# Editing a nanobody against a DUF5666 protein

The target is a bacterial DUF5666 domain-containing protein: MRRALAIASALILPSAAFAHHSAIRFDLTIRDNRVSGIVKEWEPANPHTKIVLEITDEKGTRDVEFEGHSRNNYYRGGWRDGMVKVGDKITLIAAPTRDGSDGGYALGVITADGTRF

The starting nanobody, numbered sequentially along its chain: QVQLVESGGGLVQAGGSLRLSCAASGFTGIILVRYWYRQAPGKEREWVAAIDTDTGITRYADSVKGRFTISRDNAKNTVYLQMNSLKPEDTAVYYCNVLSLDVLGELEEYWGQGTQVTVSA

This is the structural model for those sequences.
């Protein structure tokens, strides 16, 4: 019980601050931006999933980190372990950064076989 | 309990207008962005419009720019889609979608059940 109370207090405060920072960083009004790449990292977690794609575009080939929905949110959307693996080519429905830098927030994921979550 | 209730769908002749509404209730967190999507038979669901609940900034898909207007009434917790100059290609089920920030600081998505819009030639 003591650890649960301390964890709850810490999680509430840092989680709220982190979520507000993410809402400031990303233009969540943009839903038609698609970013494709090869999965380098897929780390489903709460409150946010870490996604790293190798992207090739006019700026060259590079690794780009995205934030994603929580593990629980993706699971509710149909994601299951094994659907995304390192080396897969996937497409993100990604809210871009407001300042135009690399990255984004993955509001949705399309797997190589067309499954969406 | 979270609810999103769409209304205002119906049958209309090409060139006509409809106004869709989506009333939100039961949210314990902060609604950040409200969206409209649509899905035509045999097609994937597509994004139509968005409005930032705080700033009022709007965005539209290219296929509807100049014809559709998203707006909000924060006092009624309701978002609207004014659809003008309707075309048969606008025939679809229209869905309300909300992105909210819950009390734990996680982004959550909610969907309405949809309302049918049918545009006859």
């Amino acid at each position: 019980m003591r650890r649960a109370l301390a964890i709850a207090s810490a999680l509430i405060l840092p989680s709220a601050a982190f979520a507000h920072h993410s809402a400031i960083r990303f233009d969540l009004t943009i839903r038609d931006n698609r970013v494709s790449g090869i999965v380098k990292e897929w780390e489903p977690a709460n409150p946010h999933t870490k996604i790293v794609l190798e992207i090739t575009d006019e700026k060259g080939t590079r690794d780009v980190e995205f934030e994603g929905h929580s593990r629980n949110n993706y699971y509710r959307g149909g994601w299951r372990d094994g659907m995304v693996k390192v080396g897969d080519k996937i497409t993100l429905i990604a809210a871009p950064t407001r300042d135009g830098s690399d990255g984004g927030y993955a509001l949705g994921v399309i797997t190589a076989d067309g499954t969406r979550f | 309990q979270v609810q999103l209730v769409e209304s205002g769908g119906g049958l209309v002749q090409a060139g006509g207008s409809l106004r869709l509404s989506c009333a939100a209730s039961g949210f314990t967190g902060i609604i950040l962005v409200r969206y409209w999507y649509r899905q035509a038979p045999g097609k994937e669901r597509e994004w139509v419009a968005a409005i930032d609940t705080d700033t009022g900034i709007t965005r539209y898909a290219d296929s509807v720019k100049g014809r559709f207007t998203i707006s909000r009434d924060n006092a009624k917790n309701t978002v609207y889609l004014q659809m003008n100059s309707l075309k048969p290609e606008d025939t679809a089920v229209y869905y309300c979608n909300v992105l909210s920030l819950d009390v734990l600081g996680e982004l959550e998505e909610y969907w309405g059940q949809g309302t049918q819009v049918t545009v006859s030639a």

All structures and binding effects here are computed, and only experiments could confirm them.

## CDR3 and CDR2

Problem 1. Binder Leu101, in CDR3, rests against target Ala19. What does Leu101→Glu do?

Solution. It is expected to enhance affinity and becomes the reference, the design that later edits build on. Glu101 only grazes target His20, but elsewhere binder Asp52 gains a salt bridge to target Arg98, and binder Gly105 and Glu106 engage target His48 and Ser70, respectively. Binder Asn97 loses its hydrogen bond to target Arg31. A polar side chain may suit the lightly contacted position 101.

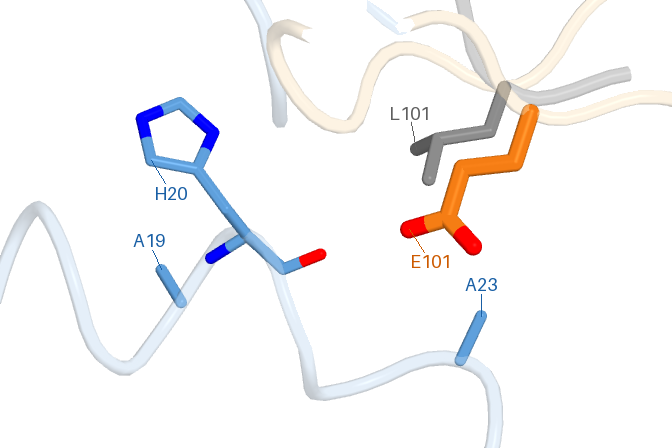
Leu101→Glu, with the old side chain gray, the new one orange, and target Ala19, His20 and Ala23 blue. In every panel, a dashed line is a polar contact in that particular model; the discussion ignores those that don't recur across predictions.

Problem 2. Binder Ile57, in CDR2, skims target Thr29, as binder Glu101 does target His20. How does Ile57→Ser + Glu101→Tyr fare?

Solution. The pair is expected to reduce affinity, so the reference stays. Ser57 remains marginal, while Tyr101 lies against target His20 and hydrogen-bonds to its backbone. Binder Gly105 loses its backbone bond to target His48, which may outweigh that gain.

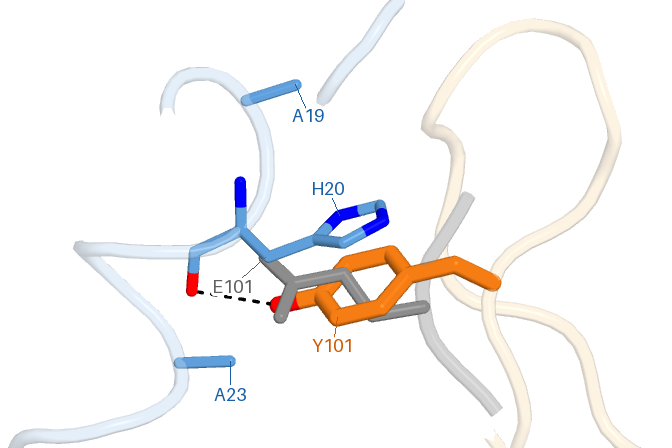
Glu101→Tyr with target Ala19, His20 and Ala23.

Problem 3. Binder Asp54, in CDR2, has no steady target partner, while Glu108, in CDR3, forms a salt bridge with target Arg76. What follows from Asp54→Gly + Glu108→Asn?

Solution. Together they are expected to enhance affinity, and both enter the reference. Asn108 hydrogen-bonds to target Asn73. A neutral amide may fit this target helix better, or glycine may relax CDR2; the trial cannot separate these effects.

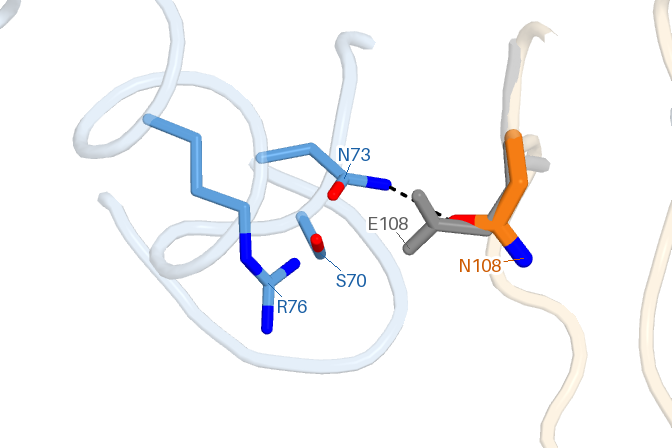
Glu108→Asn with target Ser70, Asn73 and Arg76.

## Around target Leu28, Arg31 and Pro47

Problem 4. Binder Tyr35, in CDR1, hydrogen-bonds to the target's Leu28 backbone and to Arg31, which it also lies against. Binder Glu106, in CDR3, contacts target Pro47 and hydrogen-bonds to Ser70. What about Tyr35→Arg + Glu106→Gly?

Solution. This is expected to reduce affinity greatly and is dropped. Arg35 keeps the backbone bond but brings positive charge near target Arg31, Gly106 makes little contact, and the binder shifts. Charge repulsion and the lost glutamate contacts could both contribute.

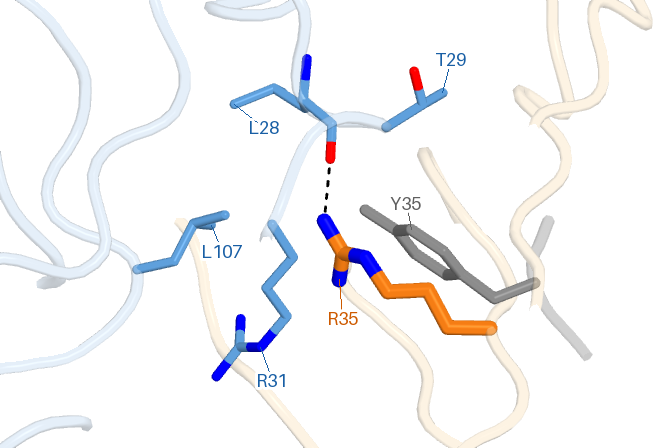
Tyr35→Arg with target Leu28, Thr29, Arg31 and Leu107.

Problem 5. Binder Leu99, in CDR3, sits against target Leu28. What does Leu99→His do?

Solution. Predicted affinity is essentially unchanged, and the reference stands. His99 only brushes target Arg31 and Leu107. New packing elsewhere, of binder Leu32 against target Ala23 and binder Tyr37 against target Arg31, may compensate.

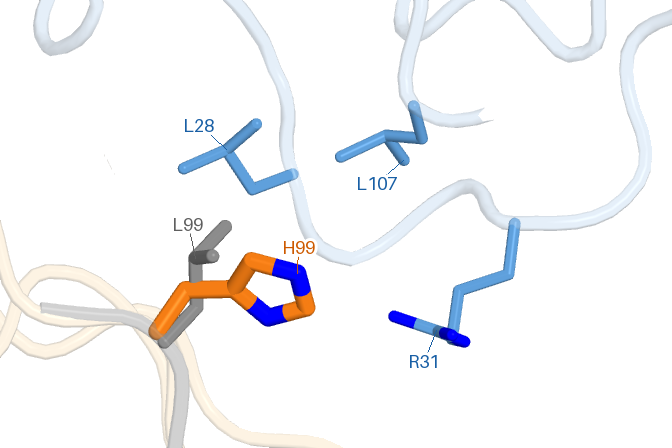
Leu99→His with target Leu28, Arg31 and Leu107.

Problem 6. The backbone of binder Gly105, in CDR3, hydrogen-bonds to target His48. How does Gly105→Glu fare?

Solution. It is expected to leave affinity about the same, so glycine stays. Glu105 adds contact with target Pro47 and preserves the bond, which plausibly needs no particular side chain.

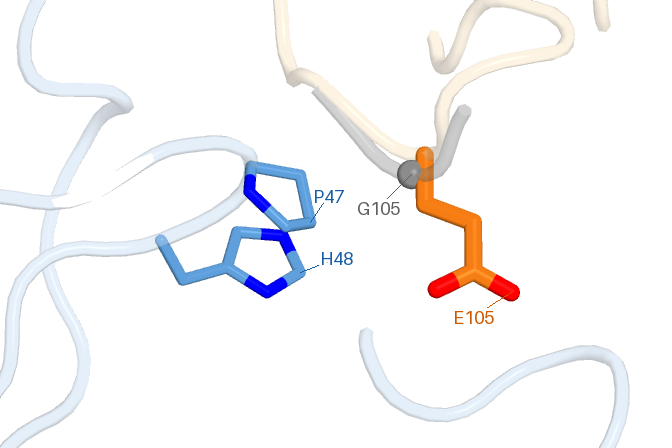
Gly105→Glu with target Pro47 and His48.

Problem 7. Binder Asn97, in CDR3, now scarcely reaches target Arg31. What follows from Asn97→His?

Solution. Histidine is expected to enhance affinity and joins the reference. Its own contact is equally faint and does not explain the gain. The benefit may be indirect: binder framework Trp47 settles against target Arg31 and Asp32, and binder Glu109 gains a hydrogen bond to target His69.

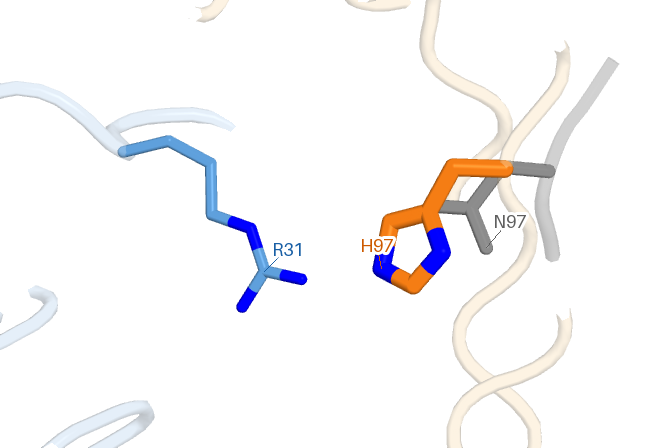
Asn97→His with target Arg31.

## CDR1 and the bridge to target Arg98

Problem 8. Binder Val33, in CDR1, nestles against target Leu28 and Thr29, and Asp52, in CDR2, pairs with target Arg98. What does Val33→Tyr + Asp52→Thr do?

Solution. The pair is expected to reduce affinity sharply and is set aside. Tyr33 keeps the packing and hydrogen-bonds to target Arg98, but neutral Thr52 cannot form the salt bridge. Lost charge pairing, added bulk or both may be responsible.

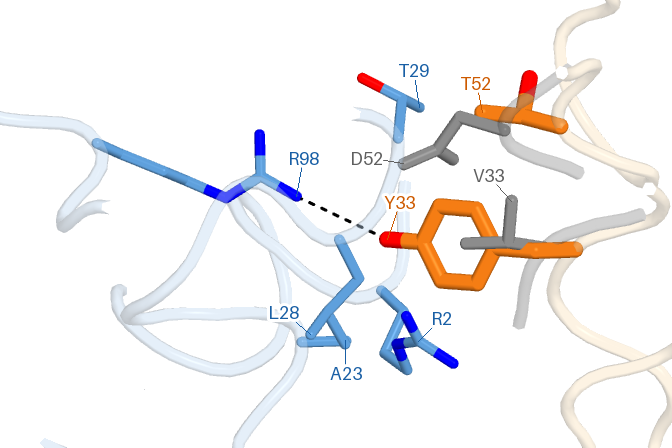
Val33→Tyr + Asp52→Thr with target Leu28, Thr29 and Arg98.

Problem 9. Binder Tyr35 bonds to the target's Leu28 backbone and lies against Thr29 and Arg31; binder Asp52 pairs with target Arg98. What about Tyr35→Lys + Asp52→Asn?

Solution. A large reduction in affinity is expected, and neither edit is kept. Lys35 retains the backbone bond without the ring's packing, and Asn52 loses the salt bridge. Either loss could account for the result.

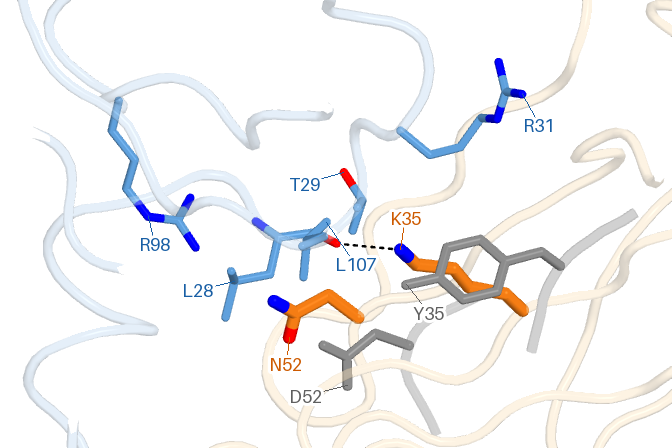
Tyr35→Lys + Asp52→Asn with target Leu28, Thr29, Arg31 and Arg98.

## CDR3 against target Tyr105

Problem 10. Binder Leu107 rests against target Leu28 and Tyr105, its backbone bonded to target Asn73. How does Leu107→Gln fare?

Solution. It is expected to reduce affinity, so leucine stays. Gln107 keeps the backbone bond and adds hydrogen bonds to target His48 and Tyr105, but leaves target Leu28. The new bonds may not repay the cost of removing an amide from water.

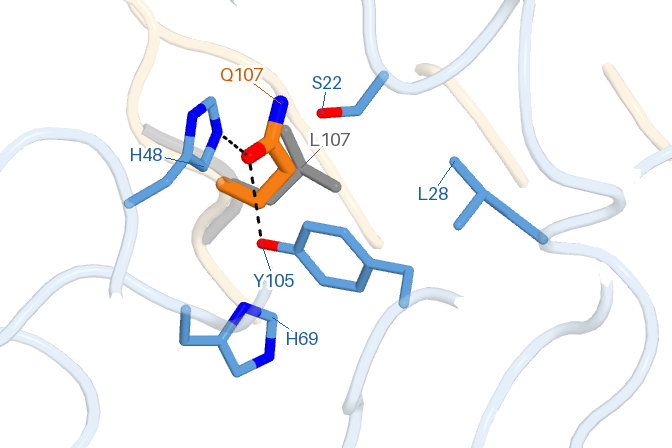
Leu107→Gln with target Leu28, His48 and Tyr105.

Problem 11. With binder Leu107 still against target Leu28 and Tyr105, what does Leu107→Arg do?

Solution. Arginine is also expected to reduce affinity and is not adopted. It forms a salt bridge with target Glu67 and hydrogen bonds to target Ser22 and His48. Like glutamine, it gives up target Leu28, suggesting that hydrophobic fit matters more here than extra polar contacts.

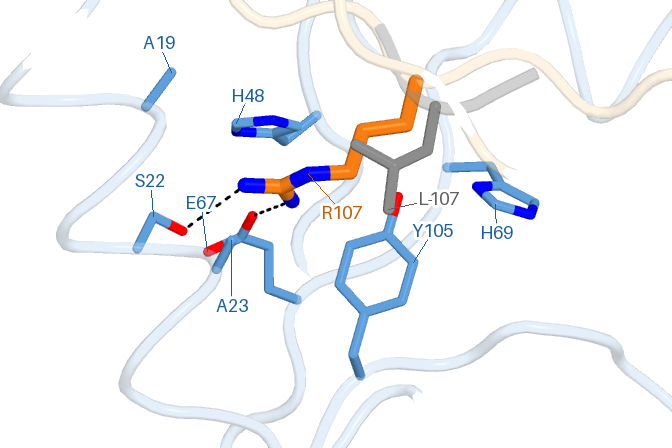
Leu107→Arg with target Ser22, His48, Glu67 and Tyr105.

## Along the target from His20 to Ile30

Problem 12. Binder Val33 contacts target Leu28 and Thr29, while Leu104, in CDR3, skims target Pro47. What follows from Val33→Ile + Leu104→Pro?

Solution. These edits are expected to reduce affinity greatly and are dropped. Ile33 keeps its partners and Pro104 grazes target His20, but binder Asp52 loses target Arg98, and binder Glu106 loses target Pro47. Proline may distort CDR3, or isoleucine may crowd its neighbours.

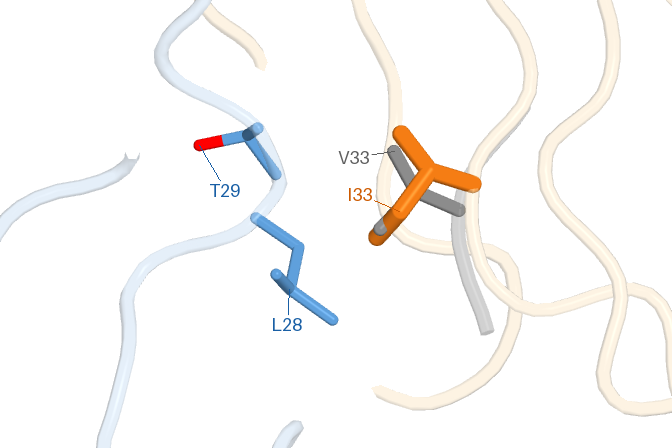
Val33→Ile with target Leu28 and Thr29.

Problem 13. Binder Leu32, in CDR1, touches target Ala23, and binder Asn108 hydrogen-bonds to target Asn73. What about Leu32→Tyr + Asn108→Leu?

Solution. The reference stays, as the pair is expected to reduce affinity steeply. Tyr32 spreads across target Ala23, Ile24 and Leu28, but Leu108 lacks the hydrogen bond, and binder Trp47 leaves target Arg31 and Asp32. These losses may outweigh the broader packing.

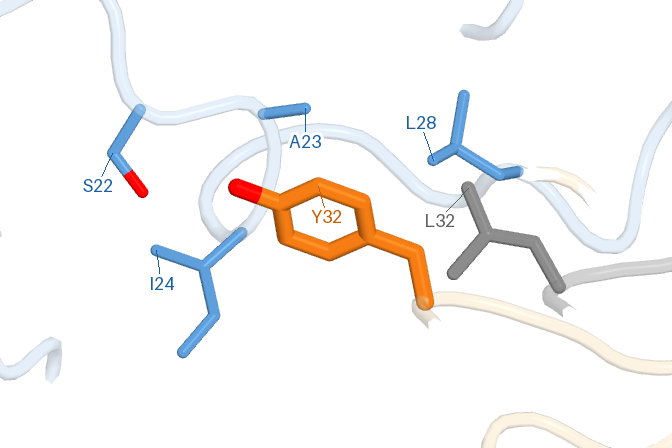
Leu32→Tyr with target Ala23, Ile24 and Leu28.

Problem 14. Binder Arg59, in CDR2, forms a salt bridge with target Asp27, hydrogen-bonds to Thr29 and lies along Thr29 and Ile30. Binder Leu99 contacts target Leu28 and Leu107. How does Arg59→Ile + Leu99→Tyr fare?

Solution. It is expected to reduce affinity severely and is discarded. The variant cannot be placed reliably on the target, so its contacts are unknown. Isoleucine cannot replace arginine's polar interactions, and tyrosine may be too bulky.

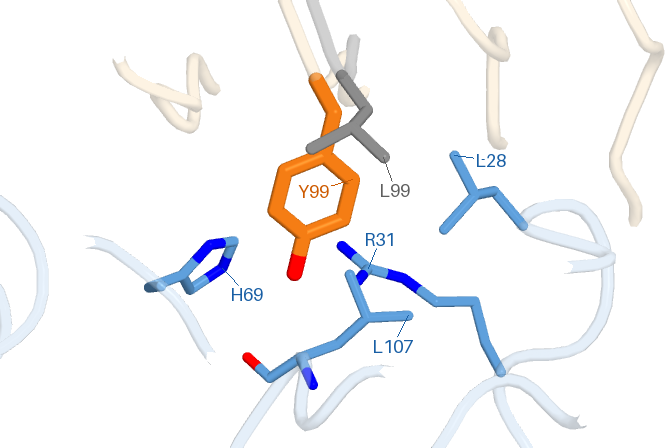
Leu99→Tyr, overlaid on the reference pose, with target Leu28, Arg31, His69 and Leu107.

Problem 15. Binder Glu101 lightly brushes target His20. What does Glu101→Phe do?

Solution. The edit is expected to reduce affinity greatly, so glutamate remains. Phe101 finds no steady target partner. Contacts alone do not explain so large an effect, though a preference for charge over hydrophobic bulk would also fit the leucine and tyrosine results.

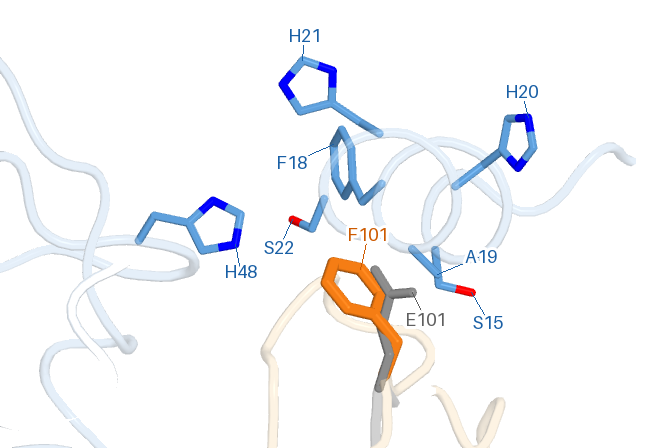
Glu101→Phe with target Phe18, Ala19, His20 and His21.

Problem 16. Binder Ala50, in CDR2, sits against target Thr29. What follows from Ala50→Leu?

Solution. Leucine is expected to reduce affinity sharply and is not kept. It still touches target Thr29, but binder Arg59 loses its packing there, and binder Trp47 leaves target Arg31 and Asp32. The larger side chain probably wedges these surfaces apart.

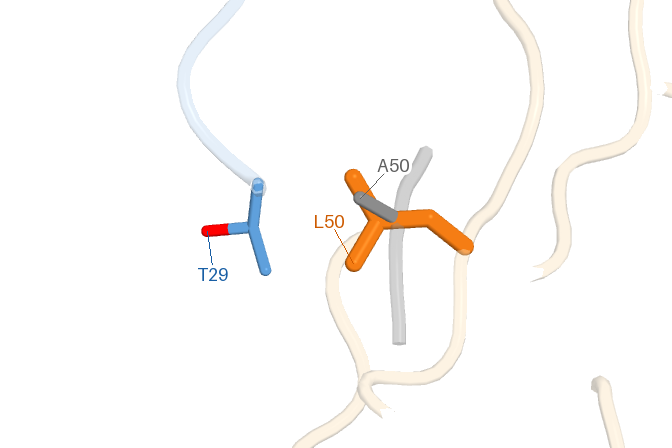
Ala50→Leu with target Thr29.

## The whole interface

The best design carries Asp54→Gly + Asn97→His + Leu101→Glu + Glu108→Asn. Together these edits are expected to enhance affinity greatly over the start, and the interface is modelled with confidence.

Its sequence: QVQLVESGGGLVQAGGSLRLSCAASGFTGIILVRYWYRQAPGKEREWVAAIDTGTGITRYADSVKGRFTISRDNAKNTVYLQMNSLKPEDTAVYYCHVLSEDVLGELNEYWGQGTQVTVSA

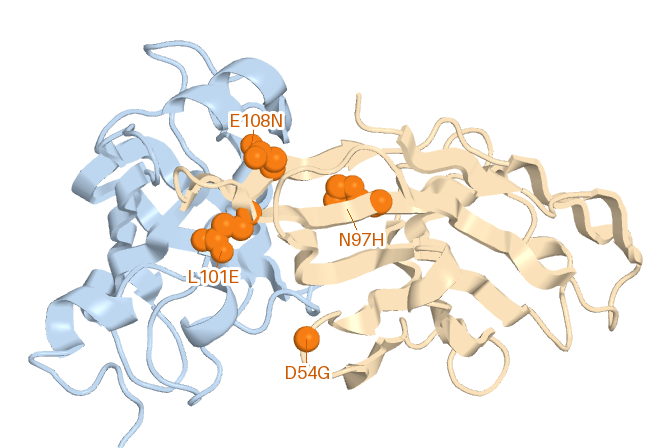
The final complex, with the target pale blue, the binder pale orange and side chains that differ from the start as orange spheres.

The predictions favor a close fit to the target's Asp27–Asp32 loop. On the binder, that means compact Val33 and Ala50, aromatic Tyr35, Tyr37 and Trp47, and complementary charges: binder Arg59, Glu109 and Asp52 opposite target Asp27, Arg31 and nearby Arg98, respectively. Of these binder positions, only 50 is tested alone; the rest are supported by paired edits or contacts.

In CDR3, they favor hydrophobic Leu107 against target Leu28 and Tyr105, histidine at 97, glutamate at 101 and, together with Gly54 in CDR2, an amide at 108 facing target Asn73. Binder positions 99 and 105 tolerate histidine and glutamate, respectively.

They disfavor bulk at binder position 50, hydrophobic or aromatic side chains at 101 and long polar ones at 107. Less certainly, they also argue against positive charge at 35 and against removing the charges at 52 and 59.